How does a binder grip a surface where a few hydrophobic side chains lie among charged and polar ones? Oily groups favor burial, while polar groups need partners to replace the water they lose. Such a site, part helix and part loop, is what a YlxR family protein from Demequina presents to our nanobody.

Target sequence: MTLSSQPLASRTPASDPSGPVRTCVGCRKLDAQSVLMRVVLDGNLVVADLNRSLPGRGAWLHRSDECLATALQRRAFGRAFRAPQADASGITLES

Starting nanobody: QVQLQESGGGLVQAGGSLRLSCAASGSISSTLFEGWYRQAPGKQRELVAAILIGVIRVYANSVKGRFTISRDNAANTVYLQMNSLKPEDTAVYYCNVVAQNSGGPPQDYWGQGTQVTVSS

In silico complex, binder last:
Amino acid sequence: MTLSSQPLASRTPASDPSGPVRTCVGCRKLDAQSVLMRVVLDGNLVVADLNRSLPGRGAWLHRSDECLATALQRRAFGRAFRAPQADASGITLES
Amino acid sequence: QVQLQESGGGLVQAGGSLRLSCAASGSISSTLFEGWYRQAPGKQRELVAAILIGVIRVYANSVKGRFTISRDNAANTVYLQMNSLKPEDTAVYYCNVVAQNSGGPPQDYWGQGTQVTVSS
């Protein structure tokens, strides 16, 4: 069974975020869309879409150096966009 | 075509220091990930430290404040300075680079590993 079991044994009263749930391409764990950064392919470039205003297929990433490290090491962006030659060298995390 | 040569491992007493080096040969135009993993016997390989896209440094919680990752661009070498070593740092340390040359997909390169042994 998958995502709907997240509230099991929860001690956090506000752990049920409103809105969509997405998988982080770094750690492969589900989280609320509100805590994830949308990433899109703009031409050949993998870019952060902080205002969620850019067109195209989105991938989602925790705003953490650890999840970025995993995504880069595993080459997850090329797979997520079905674009193996996508250029991830310019991606940044906004603080 | 890119080869990674690790050095600097060895035997050291607890509290001591070592500096690991990972020298890359061959042509690399852009790095996405440059880092060190370690694997102790019977344990899963774990990330120790990395430099992301040449600018962001990440560390495992167990090594923060003791280990420092750095890069010498002229020497094309990544360093791991390991201070205040503990017996639990004993492992084989592996250098890993993910790099993307213009026009191609990123490529994954690994060193052969260097043993670090910390005696109490």

Every structure and binding outcome here is a computer prediction, and none comes from an experiment. Each mutant is built from the incumbent, the best design so far, and compared with it. Replacements are always in the binder.

Problem. In CDR1, L32 rests against target L72, A88 and S89, and F33 against target A69 and Q73. In CDR2, I56 meets target D65. What do L32→V, F33→L and I56→P do?

Solution. Predicted affinity falls steeply, and no reliable binding mode emerges. Smaller side chains may leave gaps and proline may distort CDR2, but we cannot separate these effects.

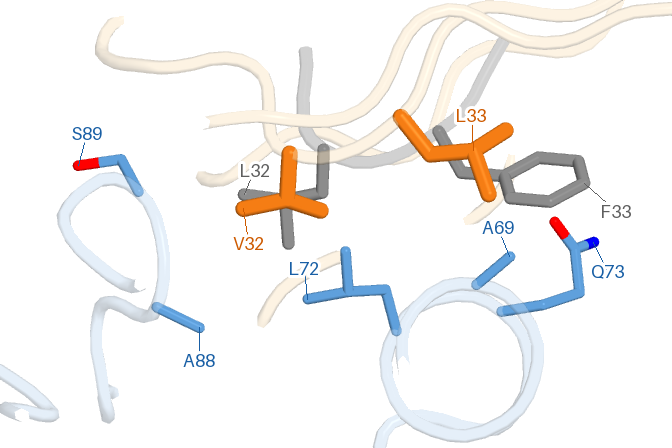
L32→V and F33→L near target A69, L72, Q73, A88 and S89, with old side chains gray, new ones orange and target residues blue. Only one of the repeated predictions is pictured each time, with dashes for its possible hydrogen bonds; the description keeps to bonds found in a majority of the models.

Problem. In CDR3, G104 grazes target Q85 and P106 lies against target R75. How do G104→E and P106→A fare?

Solution. Predicted affinity rises, and this mutant becomes the incumbent. A106 keeps the contact with target R75 and adds a backbone hydrogen bond to it, while E104 only brushes target P84 and Q85. Removing proline's ring may let the backbone settle against the arginine, although neither replacement is tested alone.

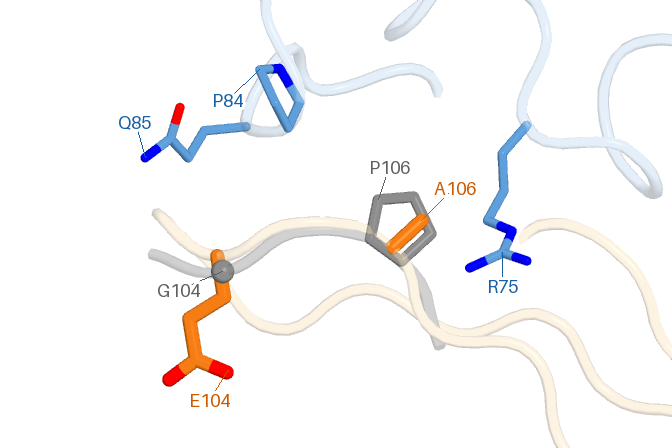
P106→A and G104→E beside target R75, P84 and Q85.

Problem. In CDR2, L52 touches target L68 and A69, and I53 touches target S89. In CDR3, P105 meets target P84 and Q85. What comes of L52→I, I53→L and P105→A?

Solution. Modelled affinity rises, so all three replacements carry forward. I52 now also reaches target L72, L53 adds target L72 and I91, and A105 retains target P84. In the framework, Y37 gains a hydrogen bond to target Q73, and V58 meets target E66. Leucine and isoleucine differ only in branching, so a closer fit to the hydrophobic patch is a plausible contributor.

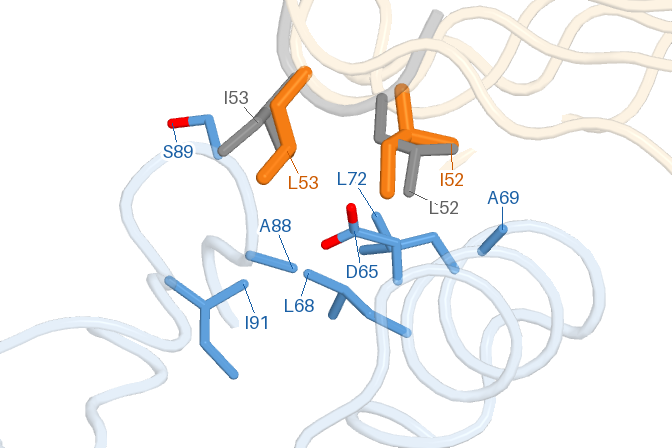
I53→L and L52→I facing target L68, A69, L72, S89 and I91.

Problem. CDR1's S30 skims target S89, I52 covers target L68, A69 and L72, and A106 holds target R75. What about S30→R, I52→L and A106→Q?

Solution. There is a large fall in predicted affinity. R30 forms a salt bridge with target D87 and a hydrogen bond to target S89. However, L52 loses target L72, Q106 lacks the backbone bond to target R75, and binder V98 and D108 stop packing against that arginine. Binder Y37 loses its hydrogen bond too. These losses apparently outweigh the new bridge.

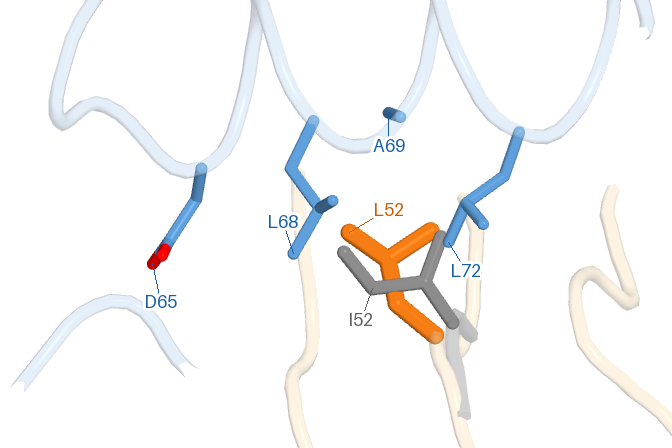
I52→L beside target D65, L68, A69 and L72.

Problem. In CDR3, Q100 hydrogen-bonds to the target backbone at A86 and A88, while G103 hardly reaches target Q85. What happens with Q100→L and G103→M?

Solution. Computed affinity falls. L100 leans on target D87 and M103 makes a backbone hydrogen bond to target Q85, but binder L32 leaves target A88. Leucine cannot reproduce glutamine's side-chain hydrogen bonds, which may explain the cost.

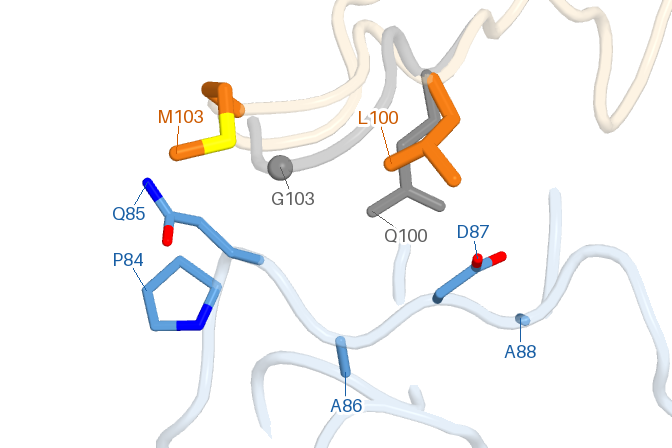
Q100→L and G103→M along the target loop from P84 to A88.

Problem. L32 sits against target L72, A88 and S89, and E104 lightly touches target P84 and Q85. Where do L32→H and E104→G take us?

Solution. Predicted affinity falls sharply. H32 retains only target L72, and G104 grazes target Q85. Binder Y37 and Q100 lose hydrogen bonds to target Q73 and A88 respectively. Polar histidine may fit leucine's niche poorly, though losing the glutamate could also matter.

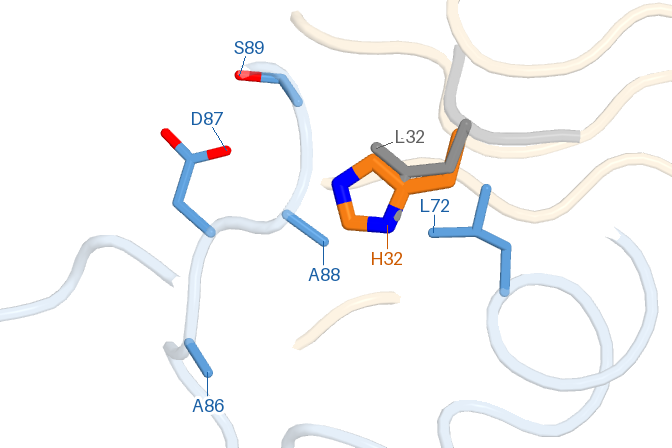
L32→H near target L72, A88 and S89.

Problem. I56 contacts target D65, and CDR3's V98 lies against target Q73 and R75. What is the effect of I56→V with V98→F?

Solution. Expected affinity falls a long way, leaving no trustworthy pose. A phenyl ring may be too bulky for valine's space, but there are no contacts to confirm it.

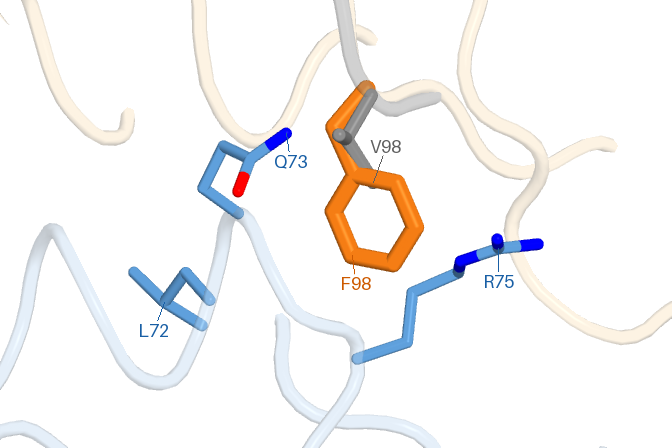
V98→F laid onto the incumbent's pose, with target L72, Q73 and R75.

Problem. F33 covers target A69 and Q73, and framework V58 touches target D65, E66 and A69. How do F33→P and V58→D compare?

Solution. They bring a steep fall in predicted affinity, and the binder's placement becomes uncertain. Aspartate would plausibly be repelled by the target's acidic pair, while proline removes an aromatic surface and constrains the backbone.

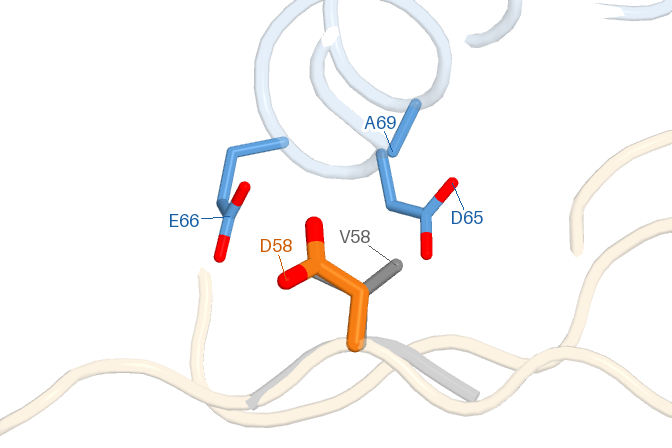
V58→D laid onto the incumbent's pose, with target D65, E66 and A69.

Problem. L32 and L53 share target L72 and S89, and G103 skims target Q85. What follows from L32→I, L53→E and G103→R?

Solution. Modelled affinity falls heavily, with no convincing complex. One suspect is E53, which would bring a charge against hydrophobic target L72 and I91.

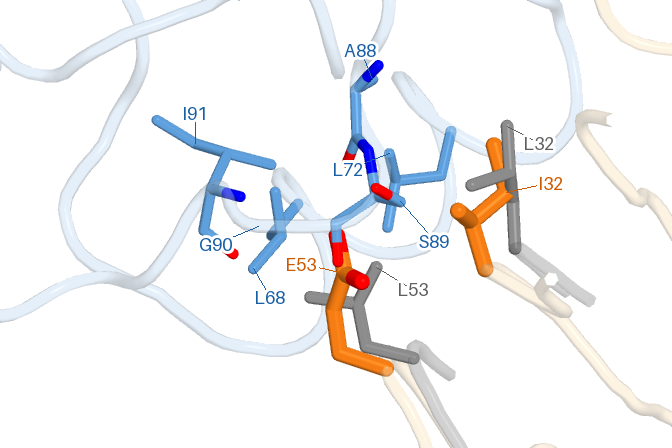
L53→E and L32→I near target L68, L72, A88, S89 and I91.

Problem. S30 just reaches target S89, while L53 nestles against target L72, S89 and I91. What do you expect of S30→R with L53→F?

Solution. Predicted affinity falls. R30 again bridges to target D87, and F53 trades target I91 for L68. Binder L32 and Q100 both lose hold of target A88, suggesting that the larger side chains disturb the fit along that loop.

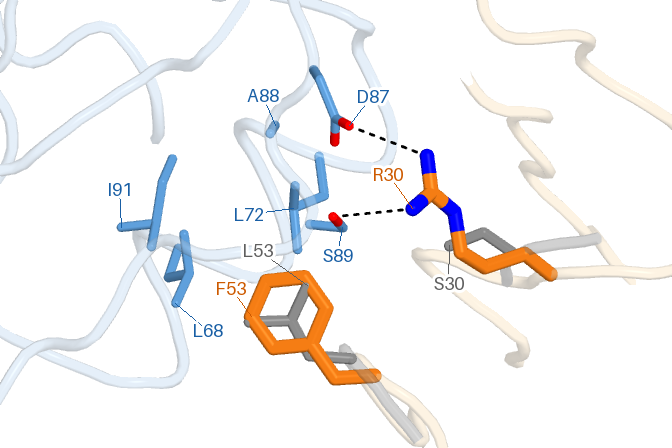
L53→F and S30→R with target L68, L72, D87, S89 and I91.

Problem. F33 and V58 lie along the target helix, both touching its A69, and CDR3's D108 forms a salt bridge with target R75. What do F33→A, V58→L and D108→W produce?

Solution. Computed affinity falls far below the incumbent's, and no dependable pose remains. Removing the phenyl ring, the negative charge or both could be responsible.

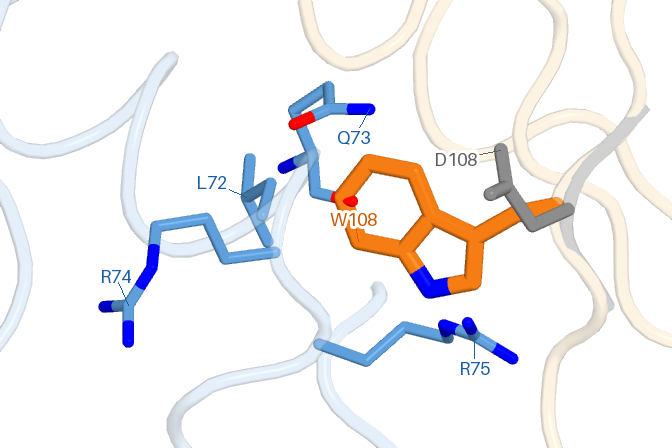
D108→W laid onto the incumbent's pose, with target L72, Q73, R74 and R75.

Problem. L53 touches target L72, S89 and I91, CDR3's N96 hydrogen-bonds to target Q73, and D108 pairs with target R75. What if we make L53→P, N96→V and D108→Y?

Solution. The fall in predicted affinity is large, and the binding geometry is unresolved. Valine cannot supply the amide's hydrogen bond, nor tyrosine the salt bridge, so lost polar partners are a reasonable guess. Proline may also strain CDR2.

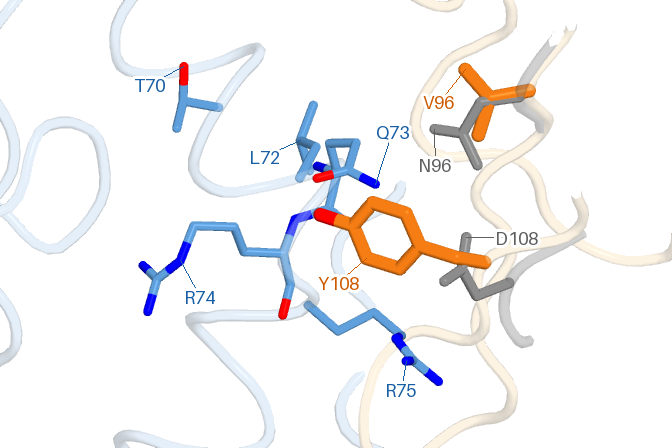
D108→Y and N96→V laid onto the incumbent's pose, near target Q73 and R75.

Problem. F33 and V98 both contact target Q73, and A105 meets target P84. How does the binder respond to F33→L, V98→L and A105→E?

Solution. Its modelled affinity falls greatly, and it finds no settled position. Both leucines preserve hydrophobicity, so shape may matter here, although the glutamate cannot be ruled out.

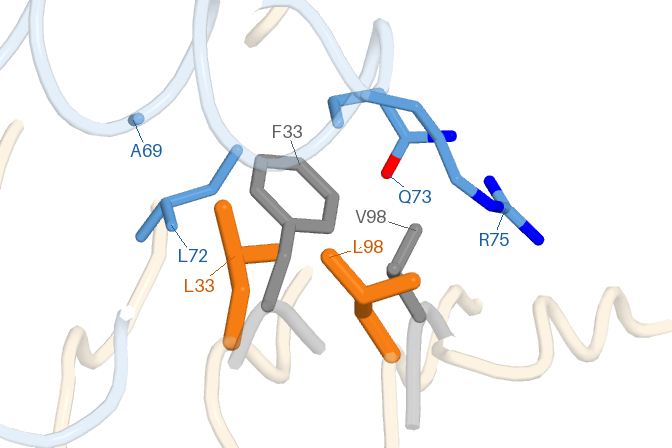
V98→L and F33→L around target A69, L72, Q73 and R75.

Problem. F33 rests on target A69 and Q73, L53 on target L72, S89 and I91, and Q100 bonds to the target loop's backbone. What results from F33→Y, L53→Y and Q100→A?

Solution. Predicted affinity falls sharply. Y33 keeps the same partners, and Y53 hydrogen-bonds to the target backbone at A88 and I91. But A100 makes no lasting contact, binder L32 loses target L72 and A88, and binder Y37 loses its hydrogen bond. The new bonds seem too little compensation.

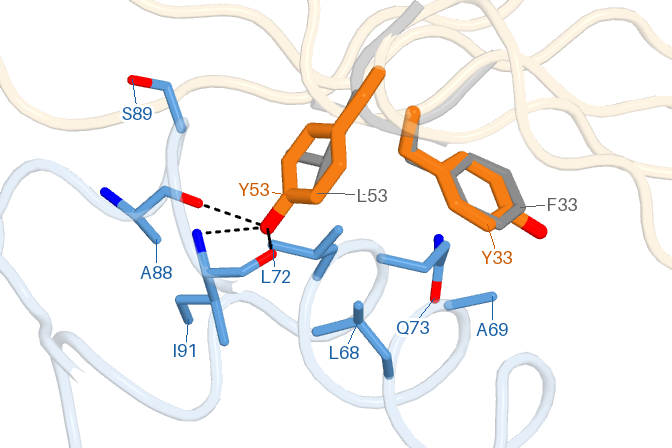
L53→Y and F33→Y with target A69, L72, Q73, A88 and I91.

Problem. I56 touches target D65, and A106 bonds through its backbone to target R75. What do I56→H and A106→H change?

Solution. Expected affinity falls by a wide margin. H56 has no stable partner, and H106 touches target R75 without the hydrogen bond. Binder V98 and A105 lose target R75 and P84 respectively. As with glutamine, a larger residue at 106 may displace CDR3.

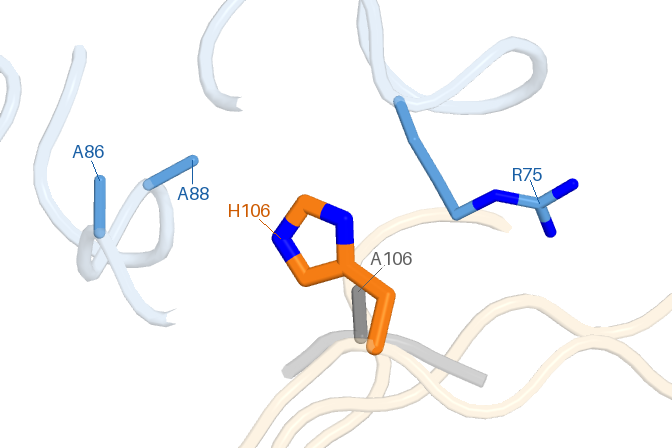
A106→H beside target R75, A86 and A88.

Problem. F33 contacts target A69 and Q73, E104 brushes target P84 and Q85, and A105 rests on target P84. How do F33→Y, E104→R and A105→S turn out?

Solution. Computed affinity falls steeply. None of the new residues holds a consistent contact, and binder Y37 and V58 lose target Q73 and E66 respectively. The binder appears to shift. Since Y33 keeps its contacts in an earlier mutant, its hydroxyl alone is not an obvious explanation.

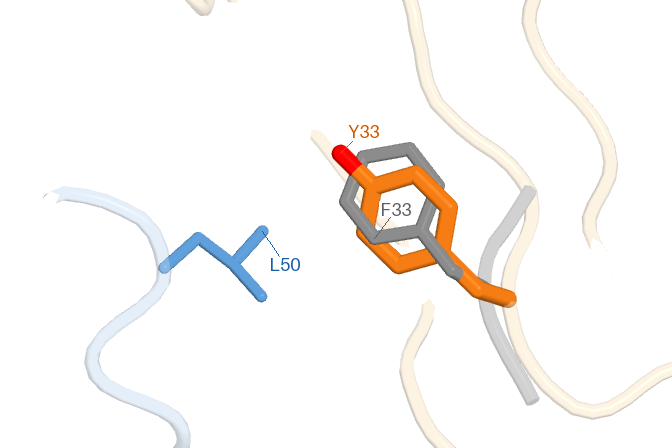
F33→Y near target L50, with the incumbent laid onto the new pose.

Problem. In CDR3, N101 has no regular partner, Q107 grazes target R75, and D108 forms a salt bridge with it. What happens with N101→R, Q107→E and D108→E?

Solution. Predicted affinity holds about level, and the incumbent stays. R101 and E107 make no persistent contacts, while E108 keeps the bridge and adds a hydrogen bond to target Q73. Conserving the charge probably preserves the pairing, but the extra bond brings no evident net gain.

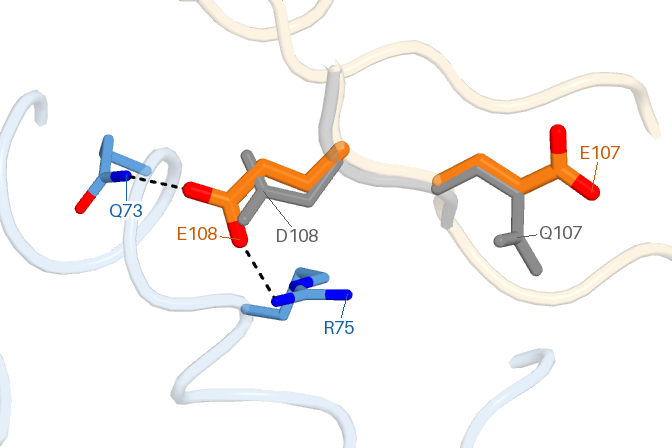
D108→E and Q107→E beside target Q73 and R75.

The best design overall is therefore the third mutant, carrying L52→I, I53→L, G104→E, P105→A and P106→A. Its predicted affinity exceeds the starting nanobody's, and its interface is modelled with confidence.

Final sequence: QVQLQESGGGLVQAGGSLRLSCAASGSISSTLFEGWYRQAPGKQRELVAAIILGVIRVYANSVKGRFTISRDNAANTVYLQMNSLKPEDTAVYYCNVVAQNSGEAAQDYWGQGTQVTVSS

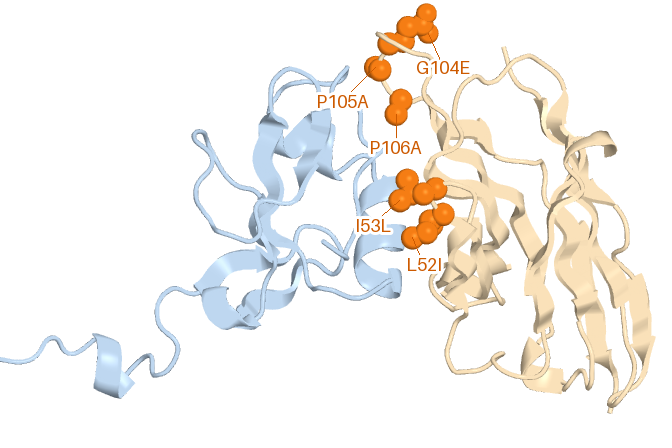
The whole final complex, with the target pale blue, the binder pale orange and side chains that differ from the start as orange spheres.

What, then, does this target want? The predictions favor closely fitting aliphatic side chains around target L72, supplied by binder L32, I52 and L53. Along the helix, they favor binder F33 over target A69 and Q73, with binder I56 and V58 near target D65, and framework K64 pairing with target E66.

For the polar groups, they favor hydrogen bonds from binder Y37 and N96 to target Q73, and from binder Q100 to the target backbone at A86 and A88. Target R75 is best served by a compact binder V98, a small A106 whose backbone can reach it, and either acidic residue at 108.

The predictions disfavor mutants that replace F33, put charge, proline or an aromatic ring at 53, enlarge 98 or 106, place an acid at 58, or remove the amide at 100. Because the replacements always come in groups, these preferences are inferences, but a new salt bridge or hydrogen bond repeatedly fails to raise predicted affinity when existing contacts are lost.